Biochemist: The target is a bacterial esterase, and the site pairs an exposed strand edge with a greasy patch of helix. How does a small protein satisfy the strand's backbone hydrogen bonds while covering the nonpolar surface beside it?

The target sequence is: MEQQALTPWIETQPFEVRYAETDAMGIVYYANYLVWFEVARGAFCQAYGIDYQAVEQDGTPLAVVEAYCRYRSPARYGDRVIVRVRLTELKGSTMRFEYQIVHAGDQRLLAEGWTRHVWITREGKPTRCPETIRQKVTGSGNSL

The starting 66-residue minibinder is: MPDFEIHVRIEPSADDDDFVNVRITLRADEEGAAGFRRRVRNFHASVPPSDDYLAAVERALREALR

Predicted structure:
């Protein structure tokens, strides 16, 4: 029995690998897959009606405290990719997302991983997930 | 190299509130004469928290993979 996720998978729109994301041989830099996880969190926010810009501006940032990525097959310049994201943990001050990065043309798994985050005050101390956000992602508030 | 992993941990520095510690563990699967074996490399960097954490990770990975 696989571990229950809190949300279904959300997908980004397909996007092309940019030249700046690759080394001289056209291979995507390993750190760039973590950038793609962030792109997917943007799509997650849009899907749940979370104003990503307002979250960053309100002084209660969601700091990344761990990241994990398993690389299965390299992405190359000219590839198109889709990133899938879902929420798997929401406990007090922490959130955990899972990701899959796939080739848009043939759905080949390029990478998979997760990130863990902590809501913090402007002083850097852990604080609880804002109630409005918790309700949006758990379905306790308005539907959507 | 096929089928390898990174694990990144980002923690406040215990000694300096102006820095965070970035720890990177690289794990790669290698097949040897006695069967499967796993190579593990660990890296550590202290960076200002004002930097995008992804930029700090990128720098650490470039150093780790040189």
């Amino acid at each position: 029995m696989e571990q229950q996720a809190l949300t279904p998978w959300i997908e980004t729109q397909p996007f092309e690998v940019r030249y700046a994301e690759t080394d001289a041989m056209g291979i995507v830099y390993y750190a760039n897959y973590l950038v793609w996880f962030e792109v997917a969190r943007g799509a997650f926010c849009q899907a749940y009606g979370i104003d990503y810009q307002a979250v960053e501006q309100d002084g209660t940032p969601l700091a990344v405290v761990e990241a994990y990525c398993r690389y299965r097959s390299p992405a190359r310049y000219g590839d198109r990719v889709i990133v899938r994201v879902r929420l798997t943990e929401l406990k007090g001050s922490t959130m955990r997302f899972e990701y899959q990065i796939v080739h848009a043309g043939d759905q080949r798994l390029l990478a998979e991983g997760w990130t863990r985050h902590v809501w913090i005050t402007r002083e850097g101390k852990p604080t609880r997930c804002p109630e409005t956000i918790r309700q949006k992602v758990t379905g306790s508030g308005n539907s959507l | 190299m096929p089928d390898f992993e990174i694990h990144v941990r980002i923690e406040p520095s215990a000694d300096d509130d102006d820095f965070v510690n970035v720890r990177i563990t690289l794990r790669a699967d290698e097949e040897g004469a006695a069967g499967f074996r796993r190579r593990v490399r660990n890296f550590h960097a202290s960076v200002p928290p004002s930097d995008d954490y992804l930029a700090a990770v990128e720098r650490a990975l470039r150093e780790a993979l040189r």

Structural biologist: All the structures and outcomes here are computed, and none is measured. The binder's first strand runs alongside the target's, with binder residues 4, 6, 8 and 10 making backbone hydrogen bonds to target Tyr71, Cys69, Ala67 and Val65. A binder helix covers target Tyr30, Ala31 and Leu34.

Biochemist: With that design as the current lead, take R9G/L54A. Binder Arg9 rests against target Glu66, and binder Leu54 against target Leu34.

Structural biologist: The predicted loss is large, and no reliable complex emerges. Glycine may loosen the strand while alanine leaves a gap under the helix, but their effects can't be separated.

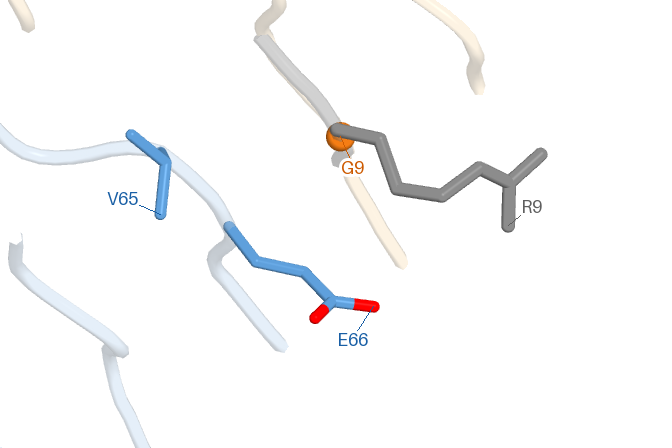
R9G near target Val65 and Glu66, with the old side chain gray, the new one orange and target residues blue. Only one of the repeated predictions is pictured each time, with dashes for its possible hydrogen bonds; the discussion ignores those that don't recur across predictions.

Biochemist: What about F4Y/E58Y? Binder Phe4 touches target Tyr30 and Tyr71, and binder Glu58 touches target Ala31.

Structural biologist: That gives a predicted loss. Tyr4 keeps the same partners, while Tyr58 spreads over target Val28, Ala31 and Val35 and hydrogen-bonds to target Asn32. Binder His7 reaches target Tyr68, but binder Leu65 leaves target Tyr30. Perhaps the added bulk shifts the helix, outweighing the new contacts.

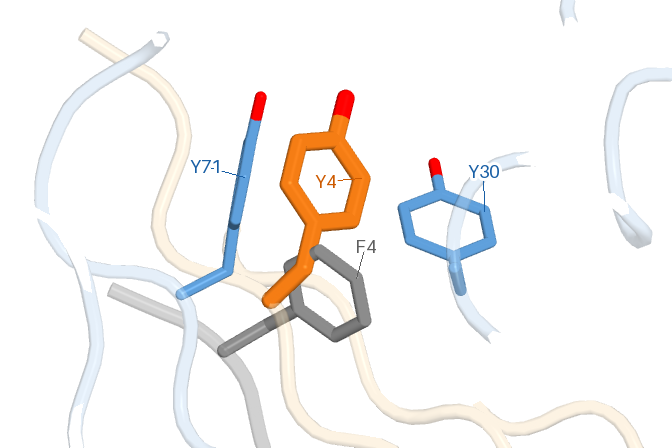
F4Y beside target Tyr30 and Tyr71.

Biochemist: I6R replaces a binder isoleucine lying against target Cys69 and Tyr71.

Structural biologist: It brings a large predicted loss, with no dependable placement of the binder. Arginine probably forces a long, charged side chain into a sheltered, nonpolar space.

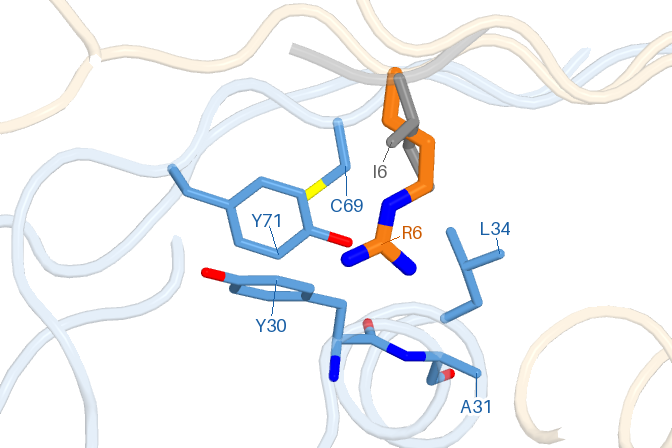
I6R, overlaid on the earlier design's pose, with target Tyr30, Leu34, Cys69 and Tyr71.

Biochemist: In E5I/I10T, binder Glu5 hydrogen-bonds to target Tyr68 and lies along target Arg70, and binder Ile10 contacts target Val64 and Val65.

Structural biologist: The binding mode becomes uncertain, for a large predicted loss. Isoleucine cannot make glutamate's side-chain hydrogen bond, and threonine offers the valines less hydrocarbon. Either could be responsible.

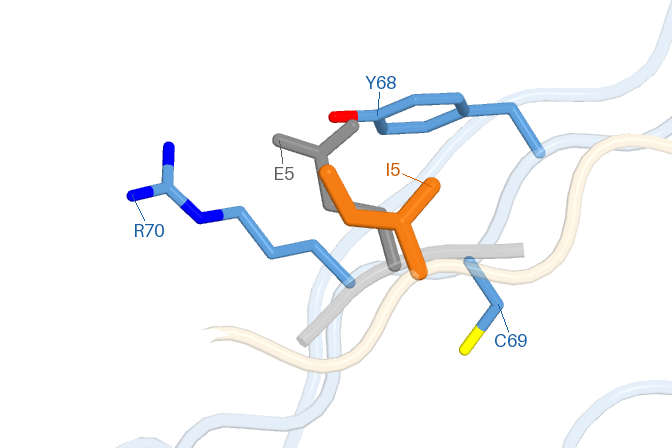
E5I facing target Tyr68, Cys69 and Arg70.

Biochemist: And I10Y/L54A, changing the binder residues that meet the target's valines and its Leu34?

Structural biologist: Another large predicted loss, without a trustworthy structure. Tyrosine may be too big for its place, or alanine too small. Both variants containing Ala54 fare badly, but neither isolates it.

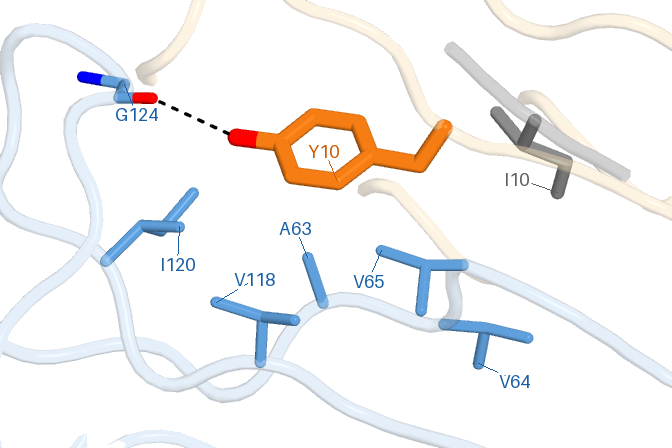
I10Y near target Val64, Val65, Val118 and Ile120.

Biochemist: V8Q/L54I alters binder Val8, which sits against target Ala67, and again the leucine over target Leu34.

Structural biologist: This variant shows a large predicted loss and finds no convincing fit. I suspect the glutamine, whose amide would be costly to bury, though the pair alone can't establish that.

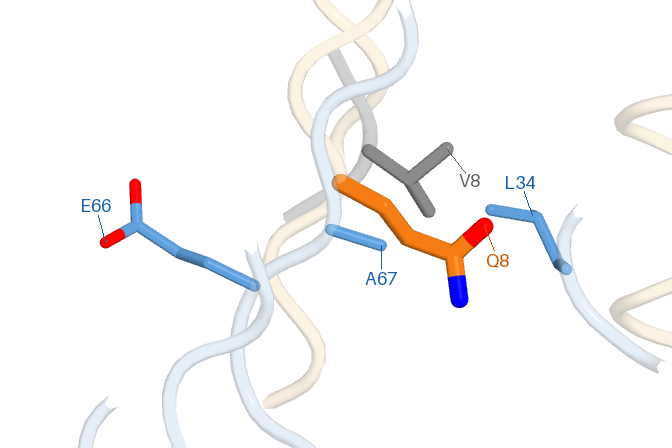
V8Q, overlaid on the earlier design's pose, with target Leu34, Glu66 and Ala67.

Biochemist: How about F4M/V57G? Binder Phe4 meets the target's Tyr30 and Tyr71, and binder Val57 meets its Leu34.

Structural biologist: Here too the predicted loss is large and the complex unresolved. Methionine gives up the flat ring, while glycine removes a nonpolar contact and tends to destabilize helices. Both may contribute.

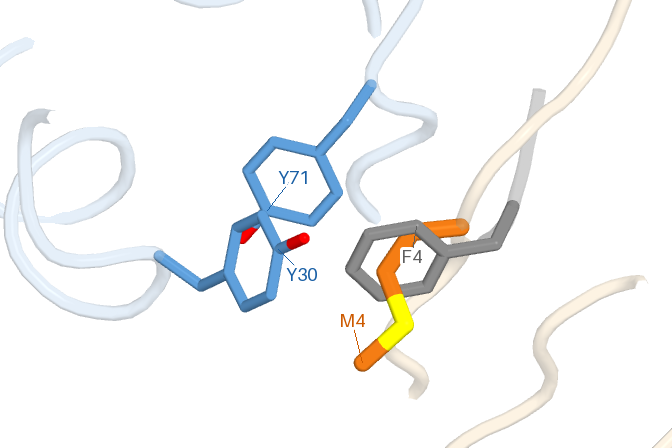
F4M beside target Tyr30 and Tyr71.

Biochemist: I6W puts tryptophan where the binder's isoleucine touches target Cys69 and Tyr71.

Structural biologist: The result is a large predicted loss, with no credible docking. Tryptophan is hydrophobic, so taken with arginine it suggests that space here is limited.

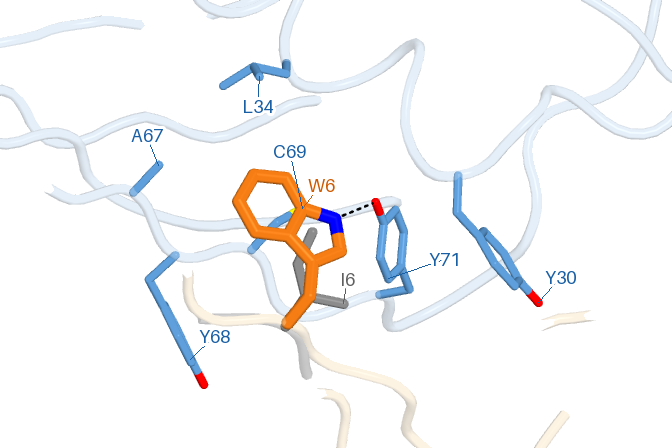
I6W among target Tyr30, Leu34, Cys69 and Tyr71.

Biochemist: Then D3E/L54I. Binder Asp3 forms a salt bridge with target Arg70, and binder Leu54 touches target Leu34.

Structural biologist: It yields a predicted gain and becomes the current lead. Glu3 lies against target Arg72 in place of that salt bridge, and Ile54 contacts target Ala31 and Val35 as well as Leu34. Branching nearer the backbone may suit this patch, though the substitutions share the credit. It also strengthens the suspicion that Gln8 caused the loss in V8Q/L54I.

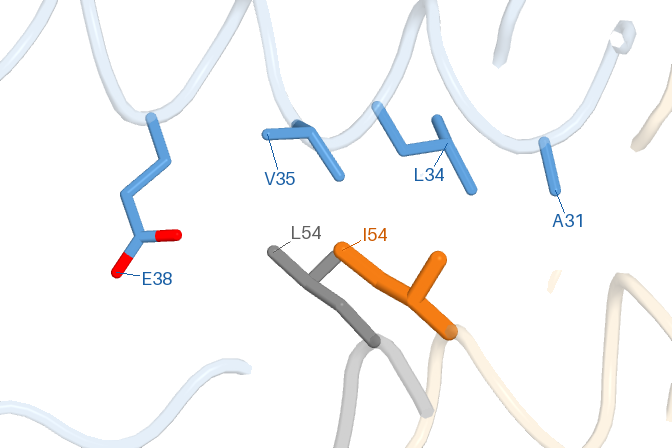
L54I against target Ala31, Leu34, Val35 and Glu38.

Biochemist: From that lead, what does E5T/Y53M do? Binder Glu5 has its hydrogen bond to target Tyr68, and binder Tyr53 now covers target Val64 and Ala67.

Structural biologist: A predicted loss follows. Thr5 still touches target Tyr68 and Arg70 but lacks the hydrogen bond, and Met53 keeps only Val64. Binder Ile10 also loses target Val64, and binder Ile54 loses target Ala31. The interface appears to loosen in several places.

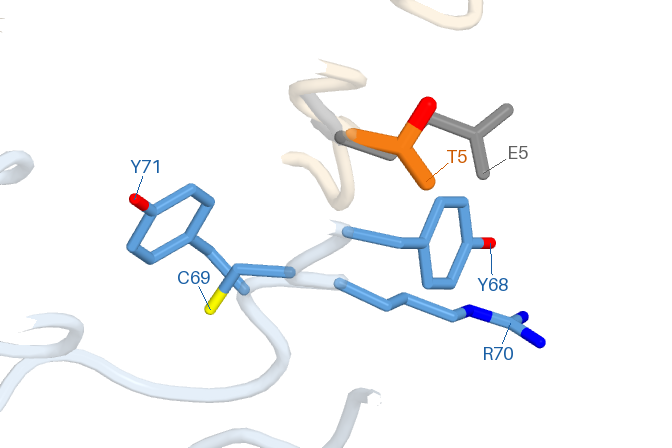
E5T facing target Tyr68 and Arg70.

Biochemist: Consider I6V/A28V. Binder Ile6 currently contacts target Leu34, Cys69 and Tyr71, while binder Ala28, on the second strand, has no lasting contact with the target.

Structural biologist: This is a predicted gain, and both substitutions enter the current lead. Val6 keeps the backbone bond to Cys69, but its side chain touches only Tyr71, and Val28 stays off the interface. The contacts don't explain the gain. A smaller residue may ease crowding at position 6, or valine may steady the binder's sheet at 28.

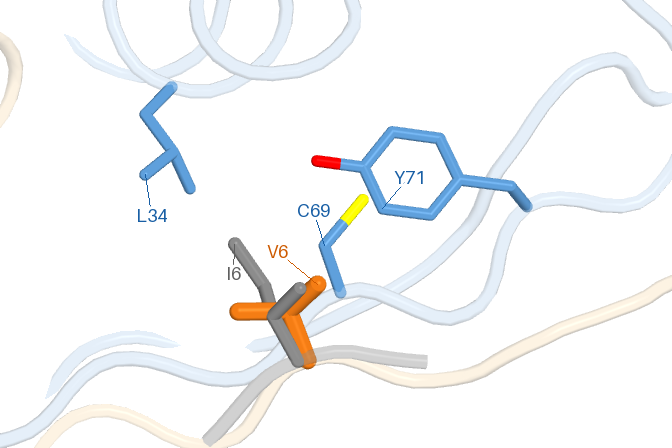
I6V near target Leu34, Cys69 and Tyr71.

Biochemist: E5R reverses the charge of the binder glutamate that lies against target Tyr68 and Arg70.

Structural biologist: The predicted loss is large, and the binder has no well-defined position. Arginine would probably be repelled by Arg70, and it cannot accept a hydrogen bond from Tyr68 as a carboxylate can.

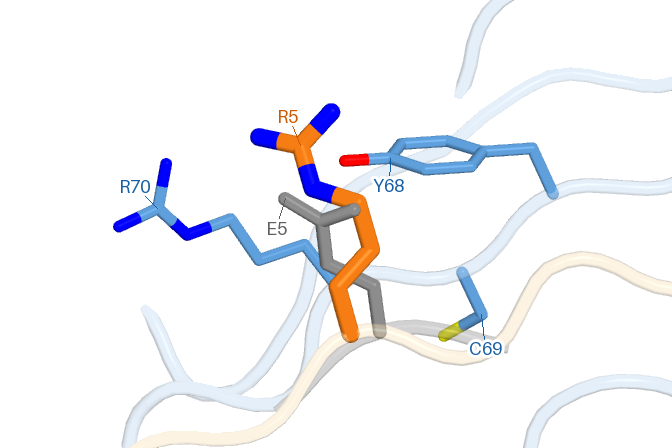
E5R, overlaid on the earlier design's pose, with target Tyr68, Cys69 and Arg70.

Biochemist: What of V8Y/I10W, where binder Val8 touches target Ala67 and binder Ile10 touches target Val64 and Val65?

Structural biologist: They produce a large predicted loss and no believable complex. Both side chains point toward the same face of the sheet, where big rings could keep the backbones from pairing.

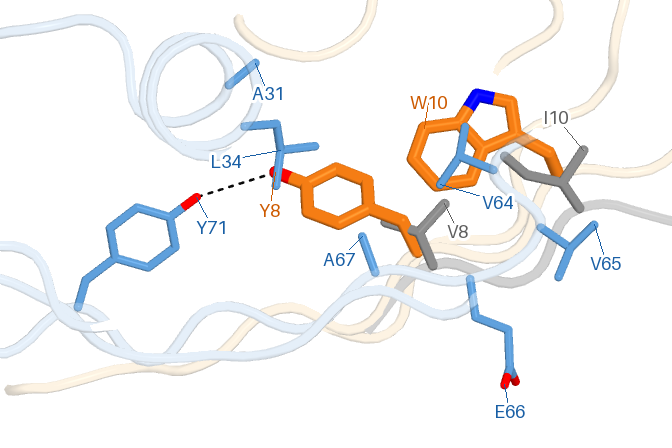
V8Y and I10W near target Leu34, Val64, Val65 and Ala67.

Biochemist: Y53H swaps the binder ring resting on target Val64.

Structural biologist: That causes a large predicted loss. His53 makes no persistent contact with the target, and binder Leu61 slips off target Ala31. Histidine is probably too short and polar to cover the valine, which even methionine reached.

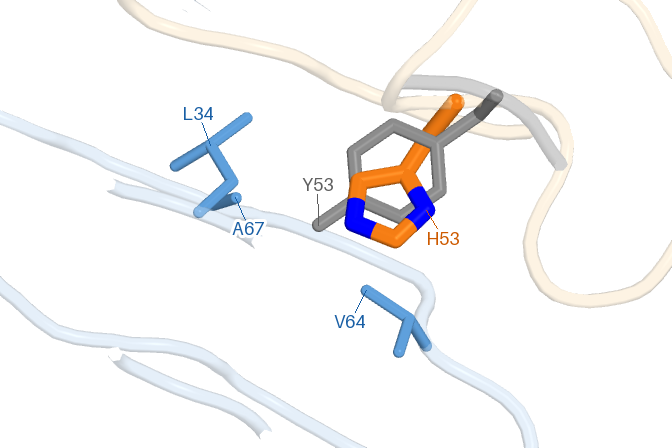
Y53H near target Leu34, Val64 and Ala67.

Biochemist: And I54Y, at the binder isoleucine spanning target Ala31, Leu34 and Val35?

Structural biologist: It comes out as a predicted loss. Tyr54 hydrogen-bonds to target Glu38 but gives up Ala31. Binder Glu58 gains contact with target Tyr29 and a hydrogen bond to the Ala31 backbone, while binder His7 leaves target Glu66 and binder Leu61 leaves Ala31. Binder Asp51 also ends up near Glu38, so repulsion and a shifted helix may outweigh the new bonds.

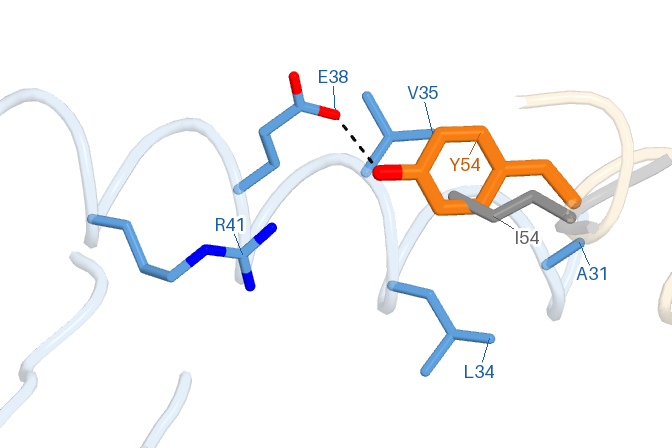
I54Y near target Ala31, Leu34, Val35 and Glu38.

Biochemist: F4L/R9E changes binder Phe4, against target Tyr30 and Tyr71, and binder Arg9, beside target Glu66.

Structural biologist: No clear binding arrangement survives, and the predicted loss is large. Leucine lacks the ring, and Glu9 would put one negative charge next to another. Either explanation is plausible.

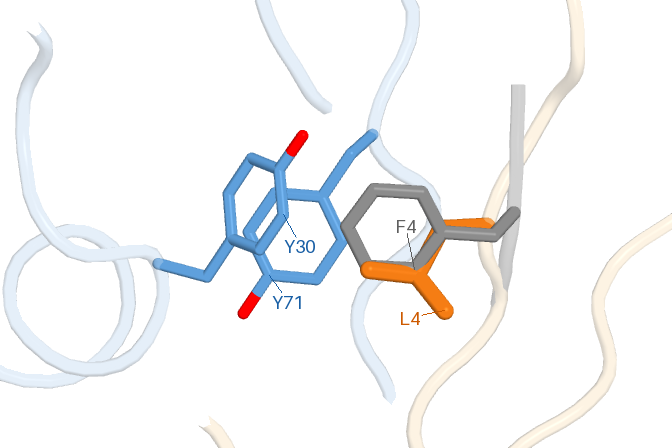
F4L beside target Tyr30 and Tyr71.

Biochemist: E58D shortens the binder glutamate that touches target Ala31.

Structural biologist: The shorter acid gives a predicted gain and is carried into the current lead. Asp58 still touches Ala31, and binder Arg62 now rests against target Tyr29. A compact side chain may let the helix settle more favorably.

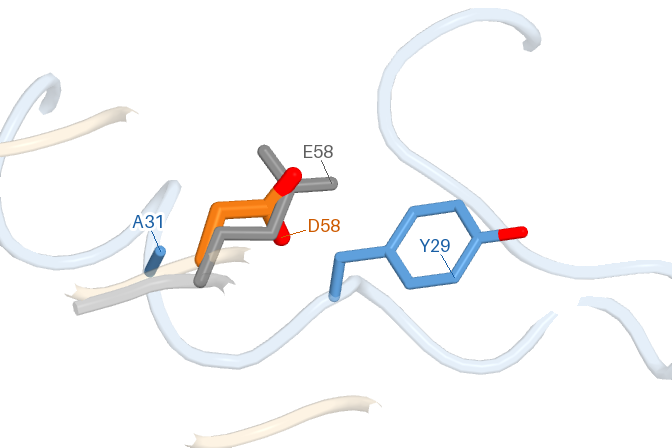
E58D near target Tyr29 and Ala31.

Biochemist: Take F4D/D58N, replacing the binder's ring at target Tyr30 and Tyr71 and its aspartate at target Ala31.

Structural biologist: There is a predicted loss. Asp4 retains both tyrosines and the backbone bond, adding a hydrogen bond to Tyr30, and Asn58 retains Ala31. However, binder Glu3 leaves target Arg72, and binder Glu5 loses a salt bridge it makes to target Arg70 in the lead. Binder Arg38 moves away from the like-charged Arg70, which apparently doesn't compensate. The start of the strand may sit less well, though neither substitution is isolated.

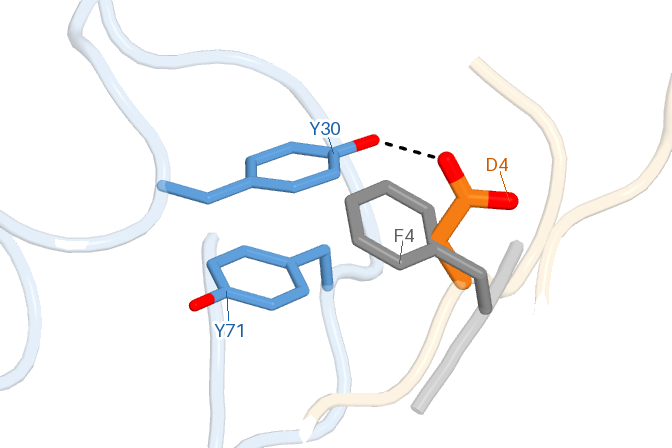
F4D beside target Tyr30 and Tyr71.

Biochemist: E5V replaces the binder glutamate that hydrogen-bonds to target Tyr68 and pairs with target Arg70.

Structural biologist: A large predicted loss results. Val5 touches both residues but makes neither polar interaction, and binder Arg38 again moves away from Arg70. Valine suits strands, so the missing carboxylate is the likely cause, consistent with every other replacement at this position.

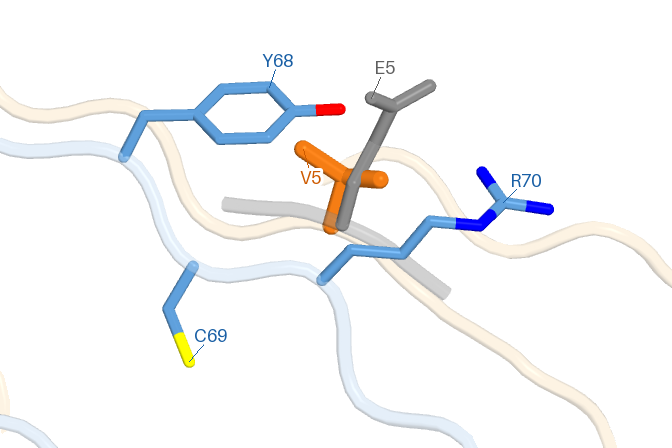
E5V facing target Tyr68, Cys69 and Arg70.

Biochemist: Which design is best overall?

Structural biologist: The one carrying D3E/I6V/A28V/L54I/E58D, a large predicted gain over the start, with a confidently modelled interface.

Its sequence is: MPEFEVHVRIEPSADDDDFVNVRITLRVDEEGAAGFRRRVRNFHASVPPSDDYIAAVDRALREALR

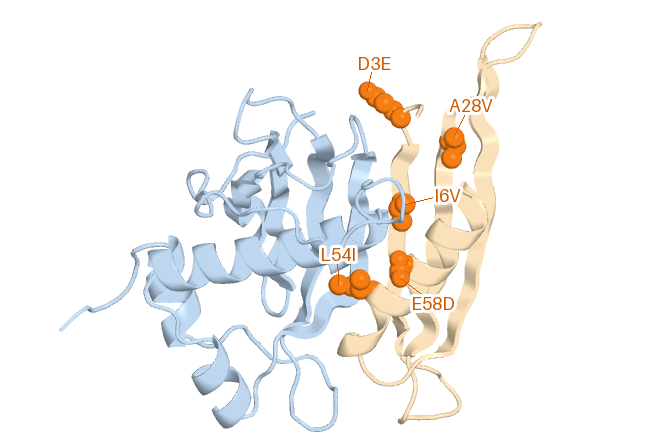
The final complex, with the target pale blue, the binder pale orange and side chains that differ from the start as orange spheres.

Biochemist: So what does this target want from a binder?

Structural biologist: The predictions favor a strand paired with the target's edge from Val65 to Tyr71. On one face, the binder has phenylalanine at 4 against the target's tyrosines, then compact, branched nonpolar residues at 6, 8 and 10. On the other, binder Glu5 engages target Tyr68 and Arg70, and binder His7 hydrogen-bonds to target Glu66. Binder Glu3 forms salt bridges to target Arg70 and Arg72 in the final model.

On the binder's helix, they favor Tyr53 over target Val64 and Ala67, with Ile54, Val57, Leu61 and Leu65 covering the patch of target Tyr30, Ala31, Leu34 and Val35. A short acid at 58 fits beside target Ala31, with binder Arg62 reaching target Tyr29.

They disfavor losing the carboxylate at binder position 5, long or bulky residues at 6, histidine at 53 and tyrosine at 54. Less certainly, since these changes came in pairs, they argue against replacing Phe4, large or polar residues at 8 and 10, glycine or an acid at 9, and stripping down 54 or 57. Extra hydrogen bonds do not ensure a predicted gain when contacts elsewhere are lost.